Scientist: Which surface of the target, a DUF4286 family protein, does this 92-residue minibinder cover?

Target sequence: MRIYAVRVELEAEIAEAWQRWMVHTHIPEVLQTGYFRGHRFGEVVEPPPPAGYRTFLVLYEAASAESLQAYLEKEAPRLRAAYPPEFQGRFRAERWVWEMR

Starting binder: SKEETFEIFRRIIDFLERNADEPEARRIFRLLHRRFRRFAFRNFGIKPGSLFAYLKDEDVEDEQFRRRIENFRTILEIFEELVREEEERRRR

Modelled complex:
């Protein structure tokens, strides 16, 4: 089973607004593509983020390796481009794909 | 009420889960999306263009469509929790 993981480190000032957007807009949009079976979302507690920042992790359970590849090709560029302008330049994202054992 | 609206959405999702292979199921699901967007705007200020704005109304495969139906139930739960959290804040 493939997990698509996104780690987001963002300026603490935007963390509450970003979190509300993530939970109520972005995650629903990703789920409605139909390429994922589920998600988990939370704030990273350890290691602590750099001062002035907060770090979050979202995990998406891909329906298959093929579904994940289709998502990354067909939907991800559009959804990344839809990121609200008020967050631009104030966060950093890292992405992984791993195989659950 | 918001509670009655969520119940209506859940009944539609229950119907769609049982009837996803029916010719009308995809049309009904599109109507559900449209109504949910209006509901989200009226109740939470989420603009209609921001929720599901970039999803194409395309011919998705049957398994993908069924997953969209199942995942919509998760979306309803997210918004029900939002309502409960807001009500708790008002009591503080």
């Amino acid at each position: 089973m493939r997990i698509y993981a996104v780690r987001v480190e963002l300026e603490a000032e935007i963390a509450e607004a970003w979190q509300r957007w993530m939970v109520h807009t972005h995650i629903p949009e990703v789920l409605q593509t139909g390429y994922f079976r589920g998600h988990r979302f939370g704030e990273v507690v350890e290691p602590p983020p750099p001062a002035g920042y907060r770090t979050f992790l979202v995990l998406y359970e891909a329906a298959s390796a093929e579904s994940l590849q289709a998502y990354l090709e067909k939907e991800a560029p559009r959804l990344r481009a839809a990121y609200p302008p008020e967050f631009q330049g104030r966060f950093r994202a890292e992405r992984w794909v791993w195989e659950m054992r | 009420s918001k509670e009655e609206t969520f119940e209506i959405f859940r009944r539609i999702i229950d119907f769609l889960e049982r009837n996803a292979d029916e010719p009308e199921a995809r049309r009904i699901f599109r109507l559900l999306h449209r109504r949910f967007r209006r509901f989200a705007f009226r109740n939470f200020g989420i603009k209609p263009g921001s929720l599901f704005a970039y999803l194409k109304d395309e011919d998705v495969e049957d398994e993908q469509f069924r997953r969209r139906i199942e995942n919509f139930r998760t979306i309803l739960e997210i918004f029900e929790e939002l309502v409960r959290e807001e009500e708790e804040r008002r009591r503080r």

Colleague: Mostly the target's helix from Val23 to Thr33 and the following loop, Gly34 to Phe36. The binder's third helix lies along this surface, helped by the loop before it. The structures and binding effects we discuss are all computed, and none is measured. From here on, any residue we don't identify as the target's belongs to the binder.

Scientist: With the starting binder as the parent sequence, the first trial is I78T. Ile78, in the third helix, rests against target Val23. Does the substitution favour or disfavour binding?

Colleague: It is predicted to disfavour binding. Thr78 only grazes target Val23, and Leu82 loses contact with target His24. The smaller, more polar threonine probably covers this hydrophobic spot poorly.

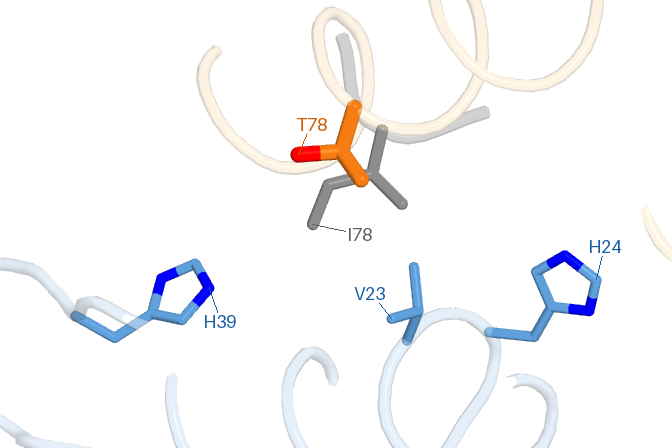
I78T beside target Val23, His24 and His39, with the old side chain gray, the new one orange and target residues blue. Here and below, any dashes link polar atoms that lie close in one sampled model; the text counts only contacts that most of the models share.

Scientist: Next come Y54R, N71K, I78E and F79L. Loop residue Tyr54 has no stable partner, Asn71 hydrogen-bonds to the backbone of target Leu31 and Phe36, and Ile78 and Phe79 meet target Val23 and His24. Is this variant predicted to hold on more tightly?

Colleague: Seemingly not; its predicted grip loosens greatly, and no reliable binding arrangement emerges. New charges at close contacts may be costly, but no single substitution can be blamed.

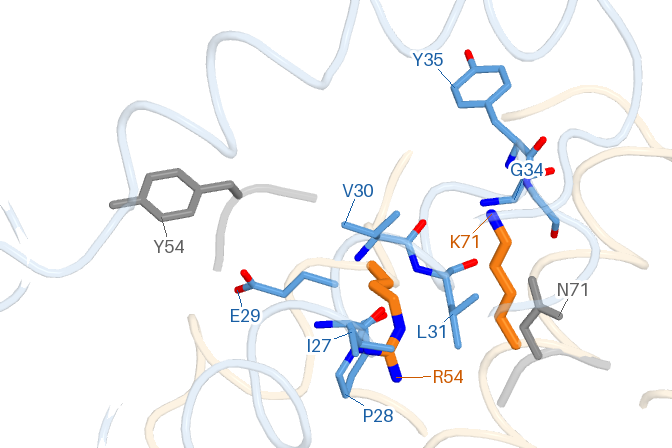
N71K and Y54R overlaid on the parent's pose, near target Glu29, Leu31 and Phe36.

Scientist: In the prediction, will the target be bound less tightly after F79V alone, which replaces the ring lying against target His24?

Colleague: Yes, far less tightly as modelled, with no dependable placement of the binder. Valine is hydrophobic too, but probably too short to cover the histidine.

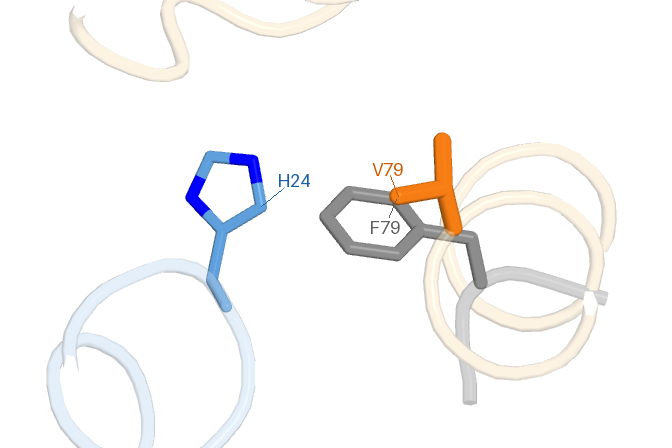
F79V beside target His24.

Scientist: F79S puts a hydroxyl at that same contact. Is the variant expected to bind less well than the parent sequence?

Colleague: Yes, much weaker binding is predicted, and the binder's position is again uncertain. Serine presumably offers too little surface to replace the ring.

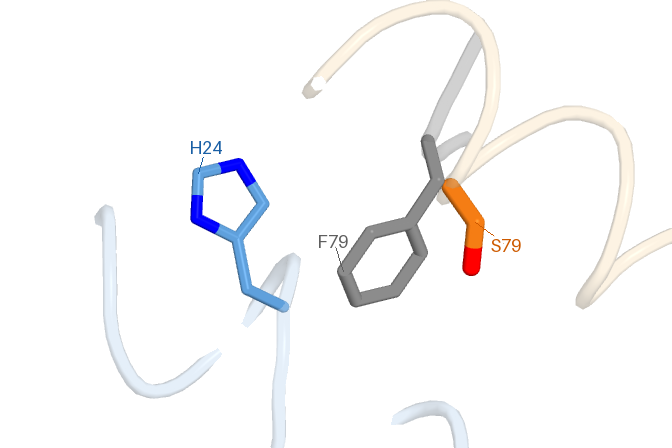
F79S beside target His24.

Scientist: Asn71, in the third helix, touches target Leu31 besides bonding to the target's backbone. How does N71L affect binding?

Colleague: It strongly disfavours predicted binding, leaving no convincing fit. Leucine is similar in size, but its side chain cannot hydrogen-bond, which suggests that the amide is what matters.

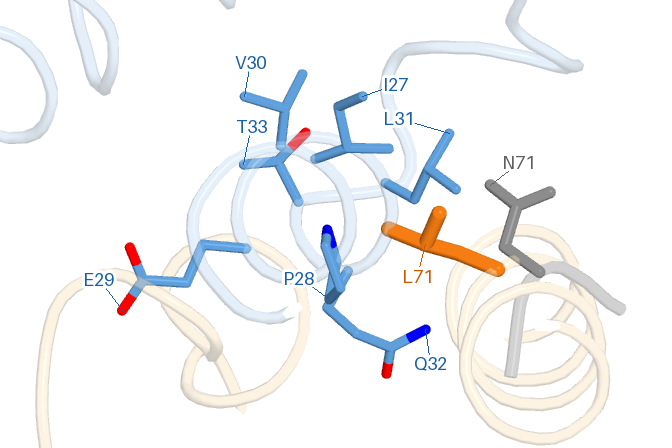
N71L overlaid on the parent's pose, near target Pro28, Leu31 and Gln32.

Scientist: Is the F79N variant, with an amide replacing the ring against target His24, predicted to hold on more tightly?

Colleague: Seemingly not; its modelled grip is far looser. Asn79 hydrogen-bonds to that histidine and Phe44 gains contact with it, but Ile78 leaves target Val23. A hydrogen bond apparently cannot make up for lost packing here.

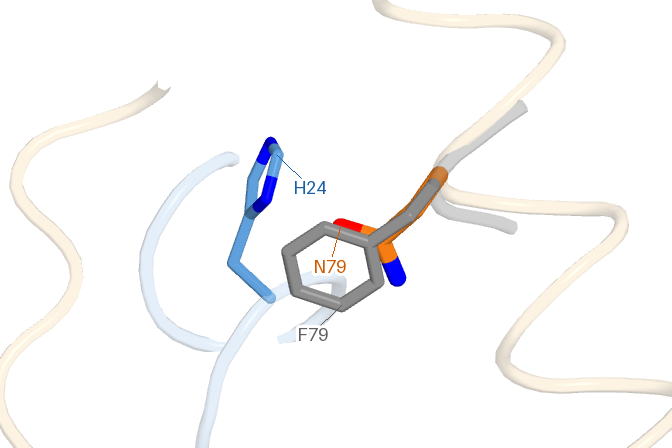
F79N beside target His24.

Scientist: Now take F52Y, R68Y, F72N and F79Y. Phe52 touches target Pro28 and Gln32, Arg68 hydrogen-bonds to that glutamine, Phe72 skims it, and Phe79 meets target His24. Will the modelled binding be less tight?

Colleague: Yes, it is predicted to be far less tight. With four substitutions and no trustworthy structure of the complex, the cause stays open.

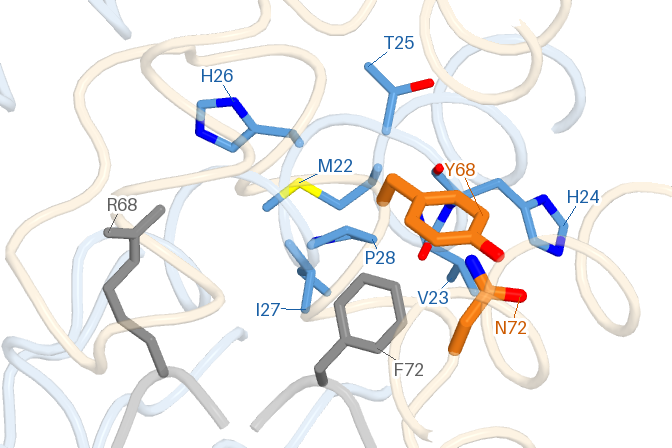
R68Y and F72N overlaid on the parent's pose, with target Met22 through Pro28.

Scientist: Is weaker binding expected from F52H, L55H, R68L and I75E? Phe52 and Ile75 both contact target Pro28 and Gln32, Leu55 meets target Thr33, and Arg68 spans target Gln32 to Gly34.

Colleague: Yes, the predicted binding is much weaker, without a clear docking position. Burying glutamate against proline could be unfavourable, though this trial doesn't isolate it.

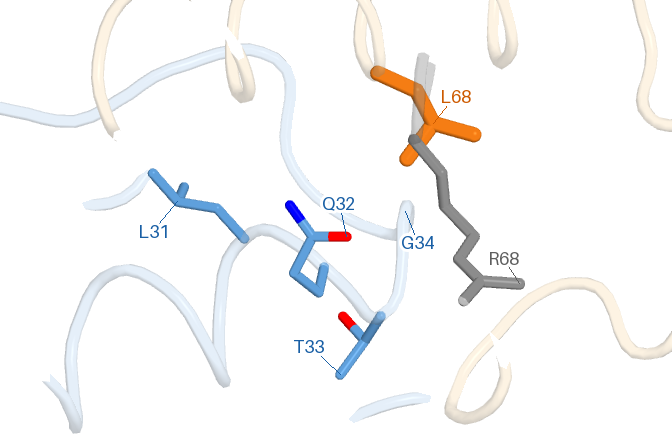
R68L beside target Leu31, Gln32, Thr33 and Gly34.

Scientist: Tyr54 has no lasting target contact. Does Y54M favour or disfavour binding?

Colleague: It disfavours binding in the prediction, even though Met54 reaches target Glu29 and Arg78. The contacts don't explain the decline.

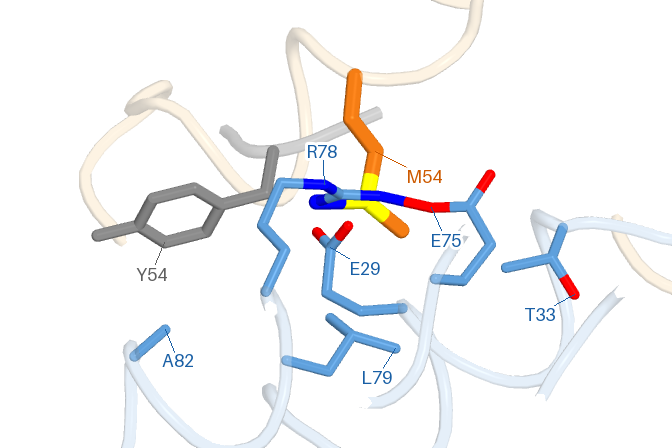
Y54M near target Glu29, Thr33, Glu75 and Arg78.

Scientist: Consider L51N, L55R, Q64Y and F72N. Leu51 and Phe72 brush the target's helix, Leu55 touches target Thr33, and Gln64 bonds to that threonine's backbone. Is the predicted hold tighter?

Colleague: Seemingly not; the computed grip weakens sharply, and the binder has no well-defined seat. Losing three hydrophobic side chains might disturb the interface or the binder's own fold.

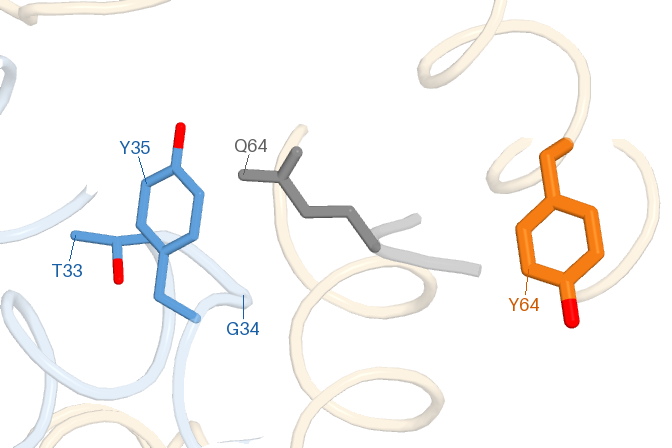
Q64Y overlaid on the parent's pose, beside target Thr33, Gly34 and Tyr35.

Scientist: Leu82, further along the third helix, leans on target His24. Is the target predicted to be bound less tightly after L82F?

Colleague: Yes, far less tightly, as modelled. Phe82 still touches the histidine, so the contacts give no clear reason; perhaps the larger ring fits awkwardly.

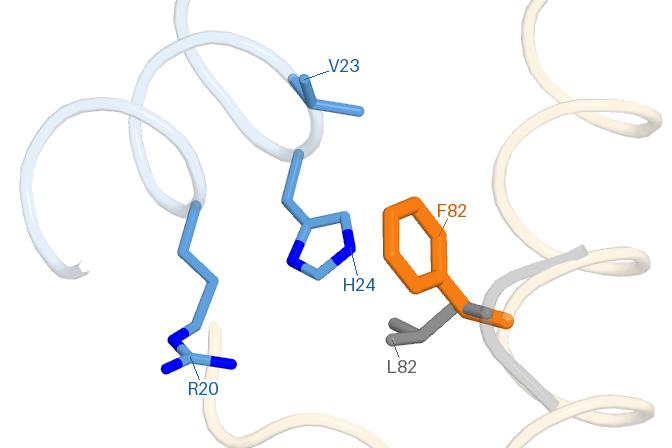
L82F beside target Arg20, Val23 and His24.

Scientist: What about F79Y alone, at the ring against target His24? Is weaker binding expected?

Colleague: No, better binding is predicted. Tyr79 keeps the packing and adds a hydrogen bond to that histidine's backbone, while Leu51 gains contact with target Thr25. Tyrosine likely succeeds by supplying both a ring and a polar group, whereas valine, serine and asparagine all give up the ring. F79Y joins the parent sequence.

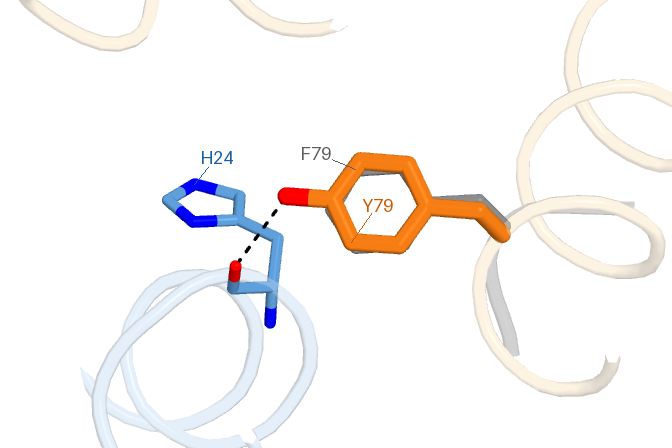
F79Y beside target His24.

Scientist: In this parent sequence, loop residue Phe52 contacts target Pro28, Glu29 and Gln32, and its backbone bonds to that glutamate. Does F52Y favour binding?

Colleague: It is predicted to disfavour it heavily. Tyr52 keeps no stable contact, Leu51 leaves target Thr25, and target Gln32 loses Leu55's packing and Arg68's backbone bond. Tyr54 now meets target Thr33 and Glu75. The extra hydroxyl may not fit, displacing the loop.

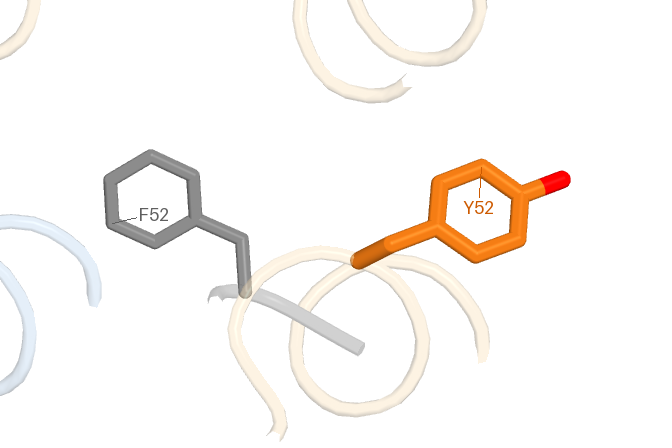
F52Y with the old binder laid onto the new pose and no target residue near enough to draw.

Scientist: Gln64, in the third helix, bonds to target Thr33's backbone and lies against target Gly34 and Tyr35. Is the Q64N variant expected to hold on more tightly?

Colleague: Seemingly not; its predicted grip stays similar. The shorter Asn64 keeps the packing without the bond, suggesting that bond is dispensable. Arg67 gains target Arg37, while Leu51 loses target Thr25. The parent sequence keeps Gln64.

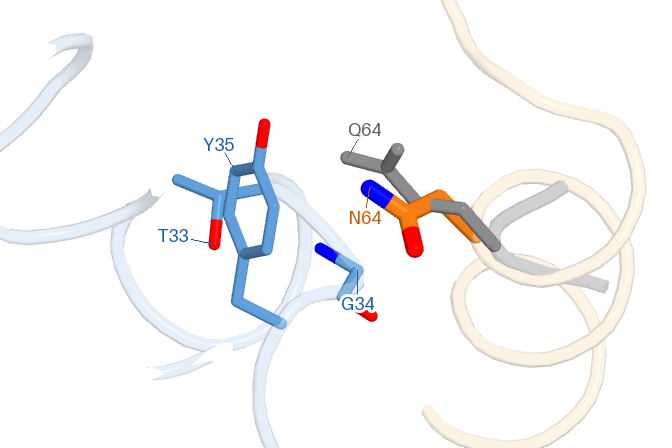
Q64N beside target Thr33, Gly34 and Tyr35.

Scientist: Next are F52R, R67Q, N71V and I75Y. Phe52 and Ile75 cover target Pro28 and Gln32, Arg67 bonds to target Gly34's backbone, and Asn71 to that of target Leu31 and Phe36. Will the computed binding be less tight?

Colleague: Yes, it is expected to be far less tight, with no credible bound arrangement. Losing Asn71's amide echoes N71L, although the other substitutions may contribute.

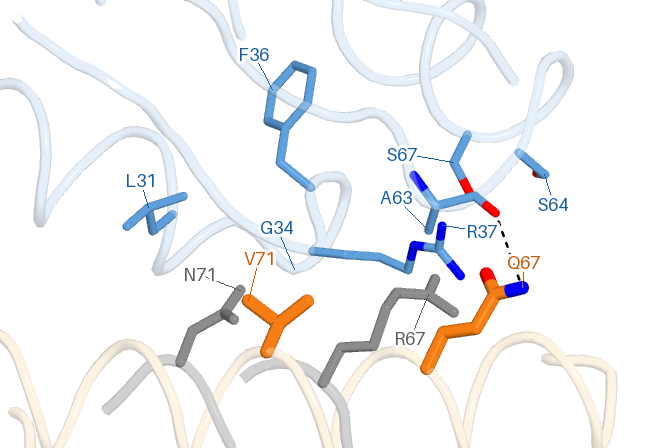
N71V and R67Q near target Leu31, Gly34, Phe36 and Ala63.

Scientist: Is weaker binding predicted with L51A, N71D, I75A and I78L? Leu51 touches target Thr25, Asn71 makes those backbone bonds, and the isoleucines cover target Pro28, Gln32 and Val23.

Colleague: Yes, much weaker binding is expected, and the placement is unresolved. Charged aspartate cannot donate hydrogen bonds as asparagine does, and alanines offer less packing surface; either could matter.

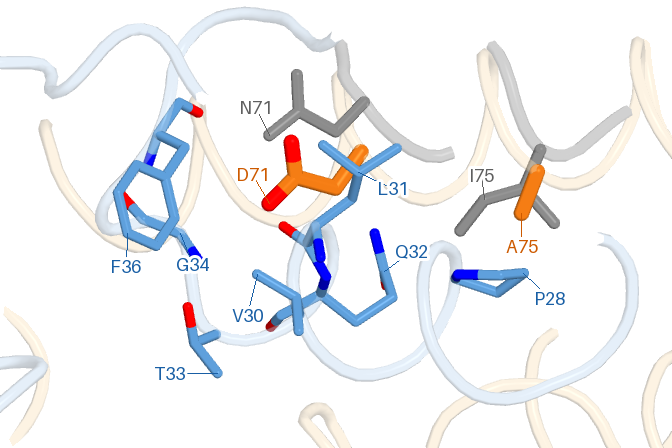
N71D and I75A overlaid on the parent's pose, near target Pro28, Leu31, Gln32 and Phe36.

Scientist: Glu70 sits in the third helix without a regular target partner. Does E70T favour or disfavour binding?

Colleague: It does neither in the prediction. Thr70 is equally unengaged, which probably explains this, though Phe52 loses its packing against target Glu29. Glu70 stays.

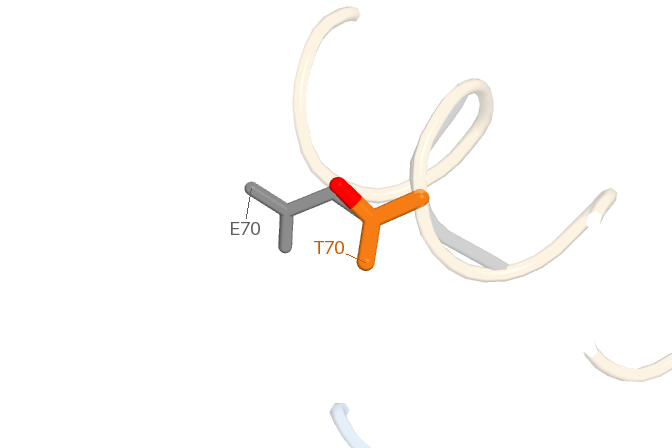
E70T, with no target residue near enough to draw.

Scientist: Now consider P48L, F52G, R67N and R68M. Loop residue Pro48 has no stable contact, Phe52 covers target Pro28, Glu29 and Gln32, and Arg67 and Arg68 bond to target Gly34 and Gln32 respectively. Is this variant predicted to hold on more tightly?

Colleague: Seemingly yes, in the prediction, and the binder shifts position. Leu48 meets target Glu29, Gly49's backbone bonds to target Glu29 and Gln32, and Leu51 moves from target Thr25 to target Gln32. That glutamine loses its contacts with positions 52, 55, 68 and 75. Asn67 retains the bond to target Gly34, which Met68 also touches. Gly52 has no lasting partner but may let the loop settle differently, though no substitution can take sole credit. All four enter the parent sequence.

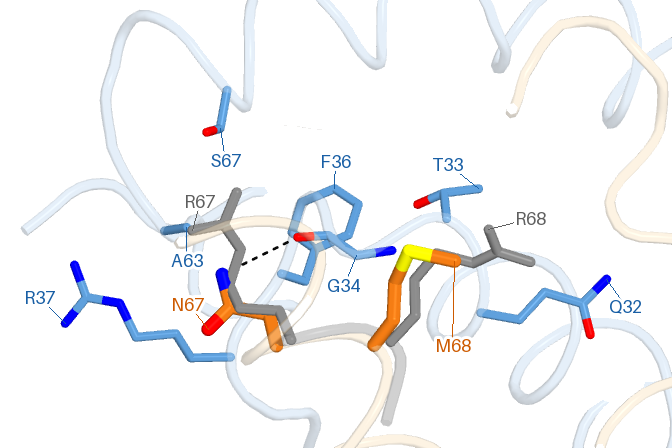
R67N and R68M near target Gln32, Thr33, Gly34 and Ala63.

Scientist: Take S50N, Q64W, I78K and Y79F. Loop residue Ser50 grazes target Gln32, Ile78 meets target Val23, and Gln64 and Tyr79 bond to the backbone of target Thr33 and His24 respectively. Is the target expected to be bound less tightly?

Colleague: Yes, far less tightly, as computed. Trp64 touches target Tyr35 and Ala70, Lys78 keeps target Val23 and bonds to target His39, and Phe79 stays against target His24. However, both backbone bonds vanish, Asn50 finds no steady partner, and Leu51 leaves target Gln32. Undoing F79Y plausibly accounts for part of the loss.

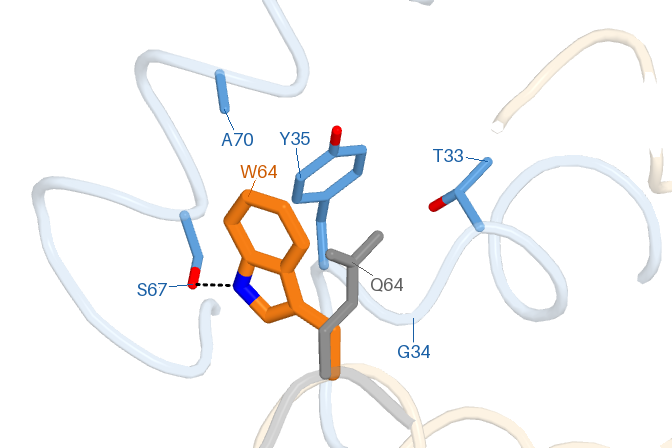
Q64W near target Thr33, Gly34, Tyr35 and Ala70.

Scientist: Which design comes out best overall?

Colleague: The one carrying P48L, F52G, R67N, R68M and F79Y. It is predicted to bind far better than the starting binder, with a confidently modelled interface.

Final binder: SKEETFEIFRRIIDFLERNADEPEARRIFRLLHRRFRRFAFRNFGIKLGSLGAYLKDEDVEDEQFRNMIENFRTILEIYEELVREEEERRRR

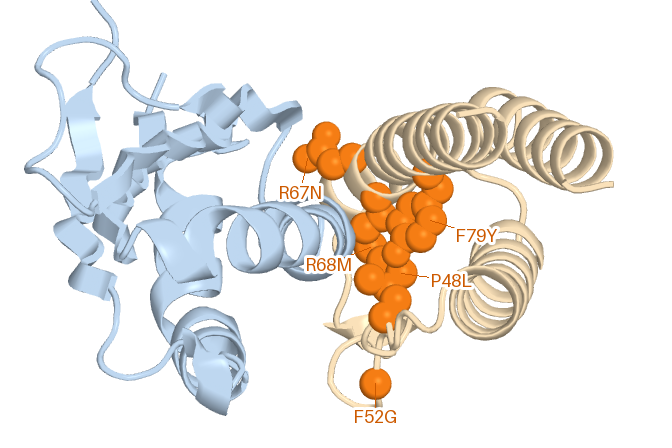
The final complex, with the target pale blue, the binder pale orange and side chains that differ from the start as orange spheres.

Scientist: So what does this target want from a binder?

Colleague: The predictions favour a helix that combines close packing with hydrogen bonds to the target's backbone. The clearest preferences are Asn71, whose amide bonds to target Leu31 and Phe36, and Tyr79, which offers target His24 both a ring and a hydroxyl. Around them, aliphatic Ile78 and Leu82 suit target Val23 and His24. Ile75 covers target Pro28, though it is never varied alone. Position 64 accepts glutamine or asparagine, and position 67 reaches target Gly34 with arginine or asparagine.

In the loop, the predictions favour Leu48, Gly49's backbone and Leu51 against target Glu29 and Gln32, an arrangement seen when P48L, F52G, R67N and R68M come together. They argue against leucine at 71, small non-aromatic residues at 79, threonine at 78, phenylalanine at 82 and, in the earlier loop arrangement, tyrosine at 52 or methionine at 54.